# Nanobody edits against molybdopterin-guanine dinucleotide biosynthesis protein A

The target is bacterial molybdopterin-guanine dinucleotide biosynthesis protein A.

Target sequence: MLQDITFVEPLNNYQLHLRFEDNLEGIIDLQKQIEFSGVFEPLKNPDYFAQVKVNPELGTIQWPNGADLDPDVLYAALEI

Starting nanobody, numbered sequentially: QVQLQESGGGLVQPGGSLRLSCAASGDTSGLGIVGWYRQAPGHQRELVAVKFSERLEYYTESVKGRFTISRDNARKMVYLQMNSLKPEDTAVYYCNARSRDEPSGPNGEFGYWGQGTQVTVSS

Structure prediction before any mutation:
Amino acid sequence: MLQDITFVEPLNNYQLHLRFEDNLEGIIDLQKQIEFSGVFEPLKNPDYFAQVKVNPELGTIQWPNGADLDPDVLYAALEI
Amino acid sequence: QVQLQESGGGLVQPGGSLRLSCAASGDTSGLGIVGWYRQAPGHQRELVAVKFSERLEYYTESVKGRFTISRDNARKMVYLQMNSLKPEDTAVYYCNARSRDEPSGPNGEFGYWGQGTQVTVSS
């Protein structure tokens, strides 16, 4: 089941508050979900991490360098 | 238009407790997210606690287990119970309220803000 992300708020310690279009919401520790390497290496800087935004055309979150995450992976992480 | 007013700050010894209150007035019907931030002299305003919904709360690591955010919608009040206070908790504490679609982030940018209440923890 595909669900778009509609809201993101960066929190401390590489955590994100996410909400999906079906109103599933929760807090994800991104350090446990991905490795901060390659296009995600800049996320190690907390100020850069905090620049995350929802990209409505992609239905997911994206950082200024264009890195994005699969919303289905994030959705599954909140279901558990 | 919404106005927020904090109260309950003061001088307390380490290990003590304070309860901060935030009274909201005006048209509060669109305010889905409430939170507390703090700012010490020479520092950026930082996130302390946020209540995103009745079941989802966030606390910054340094206050987990010591602080509790709560909300009374009937009385239009937001609270921060602060236990086991440390000198590092000394700051001006600000109440924040916003729509559920307005992110504010770790340093706070959007929504309605109170004037702040001073909390000083010293022996």

All structures and binding changes here are computed predictions, not laboratory measurements.

## Round 1: Tyr58Thr

Binder Tyr58, in CDR2, rests against target Leu11 and Ile27 and hydrogen-bonds to the backbone of target Asn12. With threonine there, the design scores below the parent, the best design so far. No reliable binding mode emerges; threonine is probably too short to reach these partners.

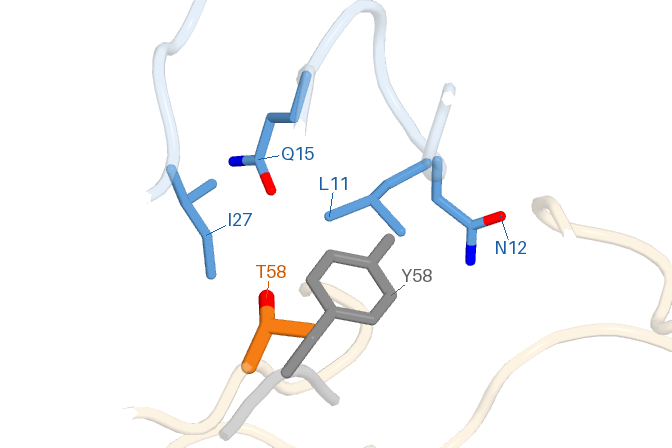
Tyr58Thr near target Leu11, Asn12, Gln15 and Ile27, with the old side chain gray, the new one orange and target residues blue. The close-ups each come from a single predicted structure, whose polar contacts are dashed; a bond that most other predictions lack is treated as absent in the text.

## Round 2: Tyr58Leu

The same tyrosine becomes leucine, and predicted affinity decreases. Leucine still meets target Leu11 and Ile27 but cannot hydrogen-bond to Asn12. Elsewhere, binder Arg100 gains a salt bridge to target Glu25 and loses its bond to Asn23, while binder Thr60 and Phe52 release target Asn12 and Glu9, respectively. Hydrophobic contact alone seems insufficient at position 58.

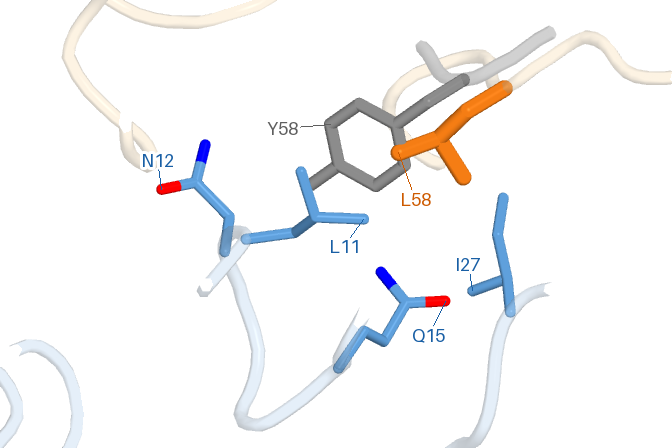
Tyr58Leu beside target Leu11, Asn12, Gln15 and Ile27.

## Round 3: Tyr58Arg and Asp101Ser

Arginine replaces binder Tyr58, and serine replaces CDR3 Asp101, which forms a salt bridge with target Arg19. The pair is far inferior by the score, and its placement is uncertain. Putting a charge beside hydrophobic residues or removing the salt bridge could each be responsible.

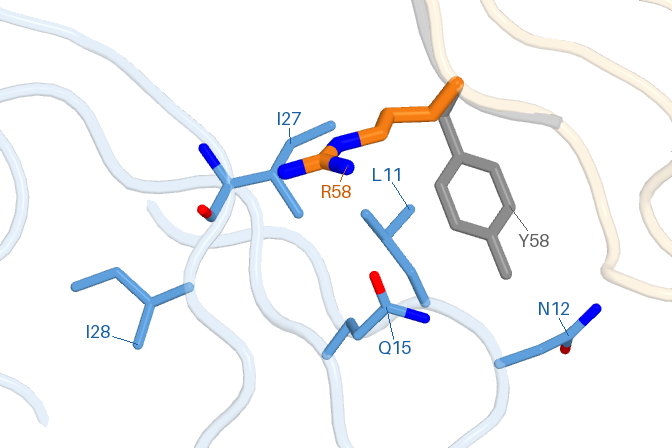
Tyr58Arg overlaid on the parent's pose, near target Leu11, Asn12 and Ile27.

## Round 4: Phe52His

Binder Phe52, in CDR2, lies against Glu9, Leu11 and His17 on the target's strands. Histidine here scores far below the parent and yields no trustworthy complex. Its polar ring probably suits this partly hydrophobic patch poorly.

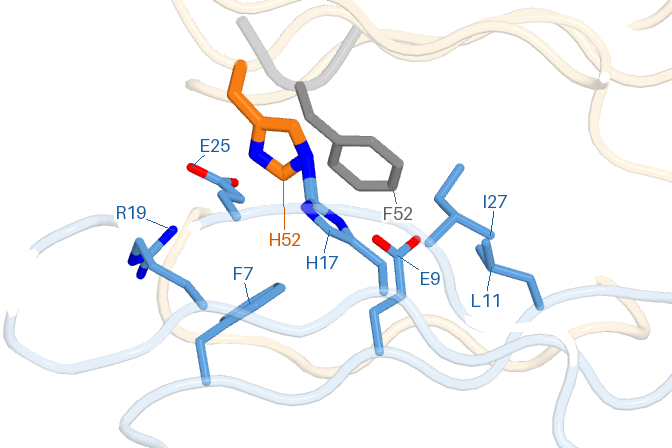
Phe52His with surrounding target residues, including Glu9, Leu11 and His17.

## Round 5: Phe52Thr and Tyr58Leu

Both binder aromatics that touch target Leu11 give way to smaller residues. Predicted affinity decreases sharply, and the nanobody has no well-defined position. Tyr58Leu alone costs less, suggesting that threonine at 52 adds a penalty, perhaps through lost hydrophobic surface.

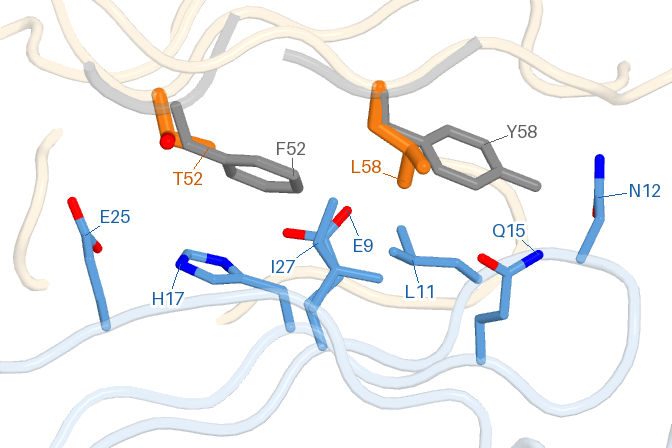
Phe52Thr and Tyr58Leu overlaid on the parent's pose, near target Glu9, Leu11, His17 and Ile27.

## Round 6: Ser53Ile and Glu102Asp

Binder Ser53, in CDR2, only grazes target Glu25, and CDR3 Glu102 only brushes target Phe7. The double edit scores far below the parent, with no dependable docking. Such light contacts do not explain the loss, though either edit might disturb its loop.

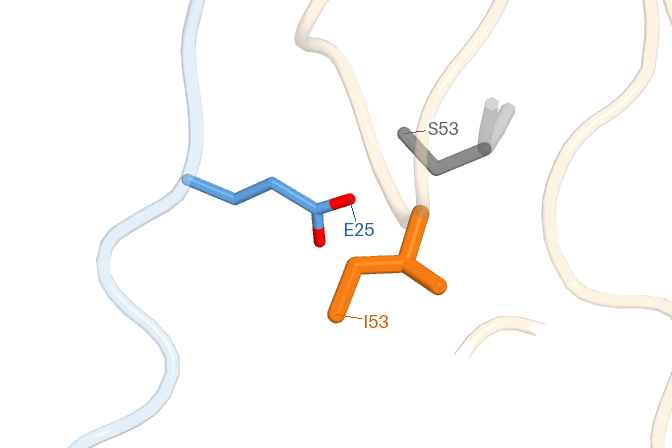
Ser53Ile next to target Glu25.

## Round 7: Glu102Tyr

Binder Glu102, at the edge of target Phe7, now becomes aromatic. Predicted affinity is essentially unchanged, and the parent stays. Tyrosine also just skims Phe7, apparently adding little, while binder Phe52 loses target Glu9 and binder Arg100 loses its bond to target Asn23.

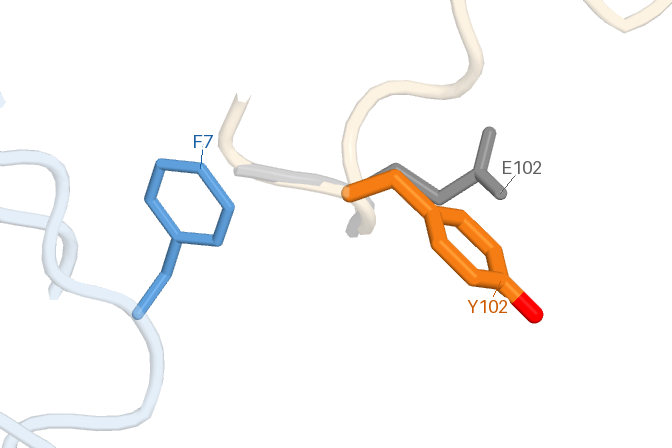
Glu102Tyr next to target Phe7.

## Round 8: Tyr58Trp

Tryptophan replaces the binder tyrosine that spans target Leu11, Asn12 and Ile27. It scores level with the parent and is not adopted. The new ring contacts all three and hydrogen-bonds to target Gln15 instead of the Asn12 backbone; binder Phe52 loses target Glu9. A large aromatic with a hydrogen-bond donor appears to be what this position needs.

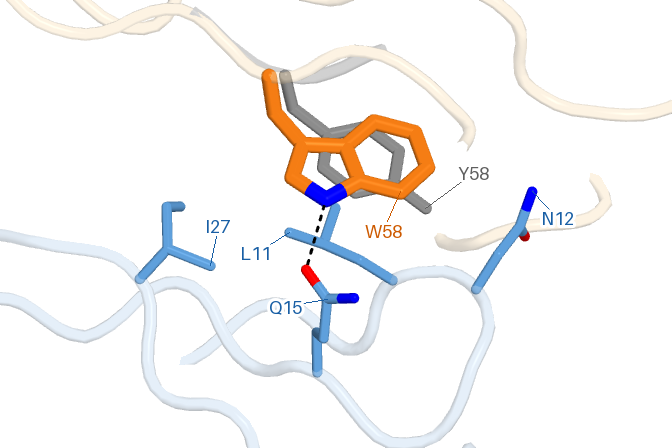
Tyr58Trp among target Leu11, Asn12, Gln15 and Ile27.

## Round 9: Leu56Phe and Pro103Glu

Binder Leu56, in CDR2, covers target Glu25, Gly26 and Ile27, while CDR3 Pro103 sits against target Phe7 and Glu9. The variant is inferior by the score, and its contacts cannot be read reliably. Phenylalanine may crowd the strand, or glutamate may loosen CDR3 and repel Glu9.

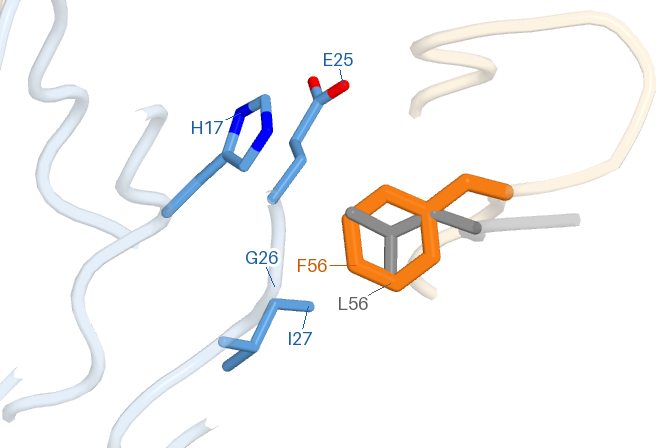
Leu56Phe near target His17, Glu25, Gly26 and Ile27.

## Round 10: Phe52Met and Glu109Gly

Methionine replaces binder Phe52 over target Glu9, Leu11 and His17, and glycine replaces CDR3 Glu109, which has no lasting target contact. Predicted affinity increases, making this the new parent.

Met52 keeps Leu11 and His17 and trades Glu9 for Ile27. Gly109 stays clear of the target, while binder Ser104 gains a backbone hydrogen bond to target Glu9. A flexible hydrophobic chain may fit better, or glycine may help CDR3 settle; neither edit is tested alone.

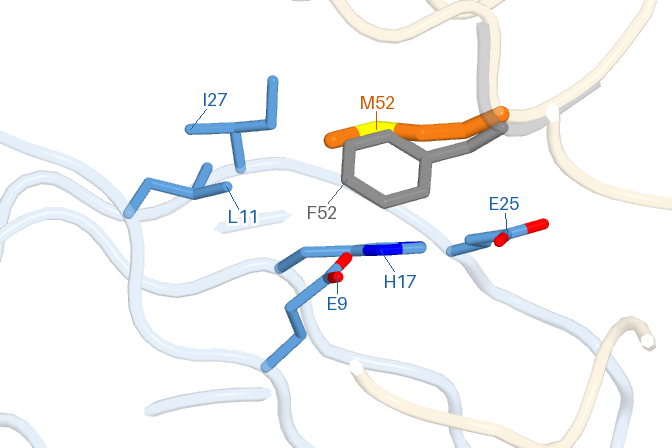
Phe52Met near target Glu9, Leu11, His17 and Ile27.

## Round 11: Ile33Ala and Met52Ala

Alanine replaces both binder Ile33, a CDR1 residue lightly touching target Phe7 and His17, and Met52, which meets target Leu11, His17 and Ile27. The result scores far below the parent, without a credible bound arrangement. Together, the truncations probably leave a hydrophobic gap.

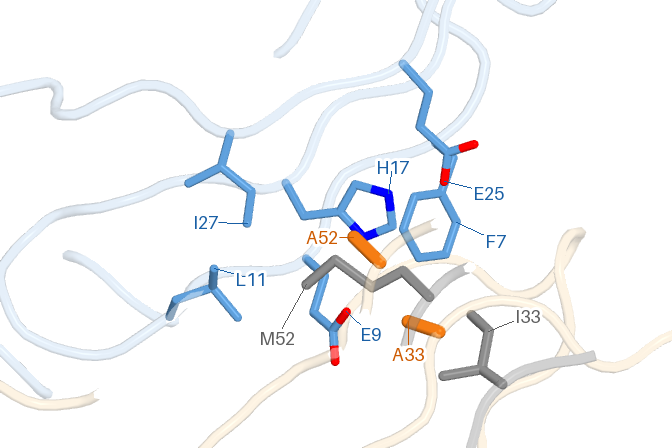
Ile33Ala and Met52Ala near target Phe7, Leu11, His17 and Ile27.

## Round 12: Asp101Tyr

Binder Asp101, the charged partner of target Arg19, becomes tyrosine. Predicted affinity decreases steeply, and the docking becomes unreliable. Tyrosine cannot form the salt bridge, which may also offset repulsion between Arg19 and nearby binder Arg100. Round 3 fits this reading, though added bulk could matter here too.

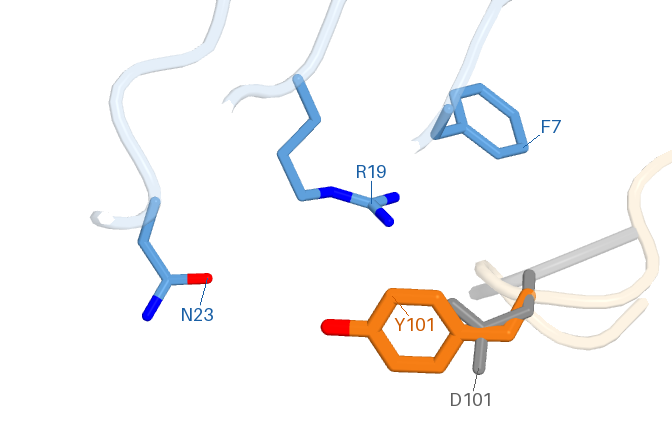
Asp101Tyr overlaid on the parent's pose, near target Phe7, Arg19 and Asn23.

## Round 13: Phe110Tyr

This edit adds a hydroxyl to binder Phe110, a CDR3 residue with no persistent target contact. The design is superior by the score and becomes the parent. Tyr110 also stays off the target, so the contacts do not explain the gain.

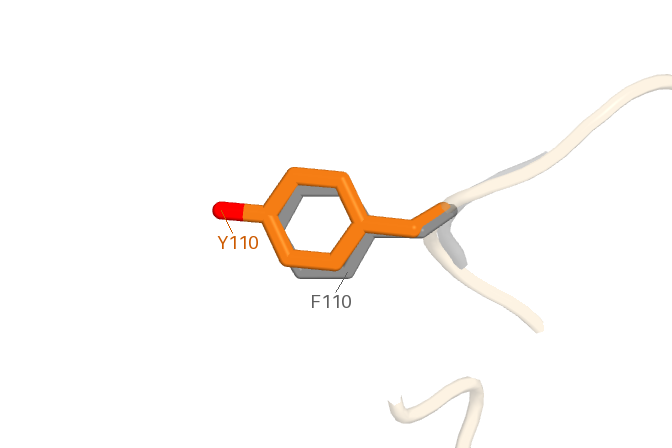
Phe110Tyr, with no target residue close enough to draw.

## Round 14: Ser104Gly and Gly105Thr

Binder Ser104 and Gly105, in CDR3, both hydrogen-bond to target Glu9 through their backbones. With glycine moved to 104 and threonine at 105, the design scores above the parent and replaces it.

Gly104 keeps its bond, whereas Thr105 loses its own and just reaches target Pro10. Binder Pro106 regains a contact with target Leu11 seen in the starting design. The pair may let the loop lie more comfortably along the strand.

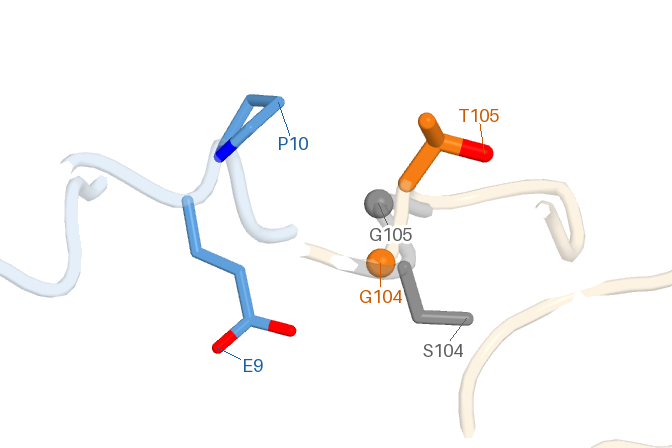
Ser104Gly and Gly105Thr beside target Glu9 and Pro10.

## Round 15: Leu56Phe and Tyr58Asp

Phenylalanine replaces binder Leu56 along target Glu25 to Ile27, and aspartate replaces binder Tyr58 over target Leu11, Asn12 and Ile27. This combination is far inferior by the score and finds no convincing orientation. A short, charged residue at 58 is a plausible cause, although phenylalanine may contribute.

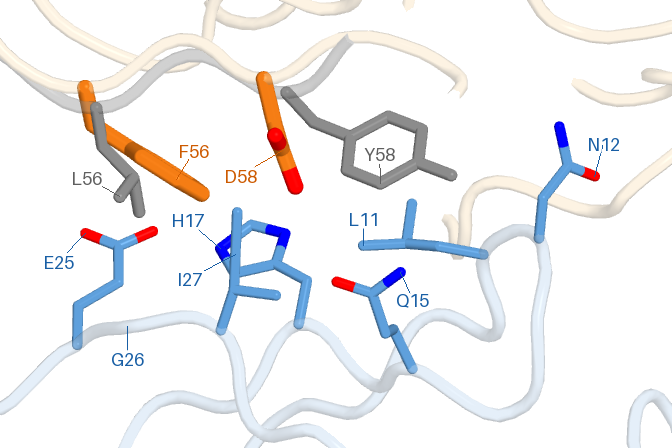
Leu56Phe and Tyr58Asp overlaid on the parent's pose, near target Leu11, Asn12, Glu25 and Ile27.

## Round 16: Gly104Ala

A methyl group is added to binder Gly104, whose backbone bonds to target Glu9. The variant scores far below the parent. The hydrogen bond survives, so the contacts offer no explanation. Serine is tolerated here beside Gly105, so the loop may need glycine's freedom at one of the two positions.

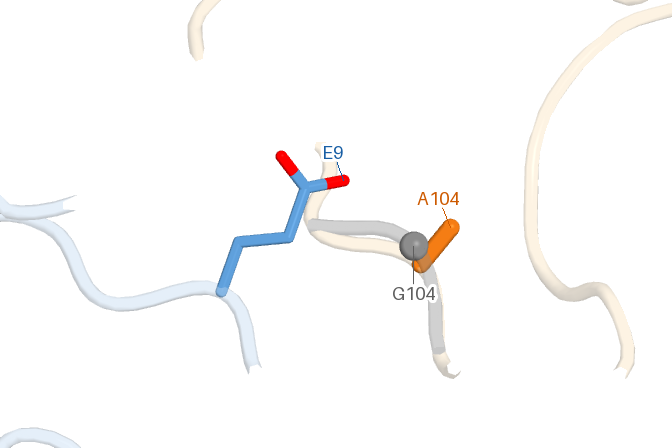
Gly104Ala next to target Glu9.

## The final design

The best design comes from round 14 and carries Phe52Met, Ser104Gly, Gly105Thr, Glu109Gly and Phe110Tyr. It scores far above the start, with a confidently predicted interface.

Final sequence: QVQLQESGGGLVQPGGSLRLSCAASGDTSGLGIVGWYRQAPGHQRELVAVKMSERLEYYTESVKGRFTISRDNARKMVYLQMNSLKPEDTAVYYCNARSRDEPGTPNGGYGYWGQGTQVTVSS

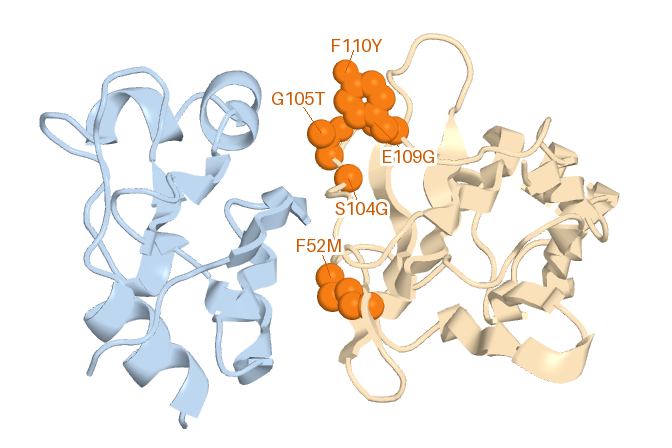
The final complex, with the target pale blue, the binder pale orange and side chains that differ from the start as orange spheres.

## What the predictions favor

The predictions favor hydrophobic cover over target Leu11 and Ile27. At binder position 52, that means methionine or phenylalanine, and at 58, tyrosine or tryptophan, which also supply a hydrogen bond. Binder Leu56 extends the cover along target Glu25 to Ile27. From the framework, binder Leu47 touches target Leu11, and both its backbone and Thr60 bond to target Asn12.

In CDR3, the favored design pairs binder Arg98 with target Glu9 and binder Asp101 with target Arg19, which also takes a backbone bond from binder Arg100. Binder Pro103 and Pro106 lie along the target strand from Phe7 to Leu11, with Gly104 bonding to Glu9 between them. Gly109 and Tyr110 are worth keeping despite lacking steady target contacts.

The predictions argue against small or polar residues at binder position 52, short or charged ones at 58, losing the acid at 101, and alanine at 104 beside Thr105. Ile33Ala, Ser53Ile, Leu56Phe, Glu102Asp and Pro103Glu appear only in unfavorable pairs, so their individual effects remain unresolved.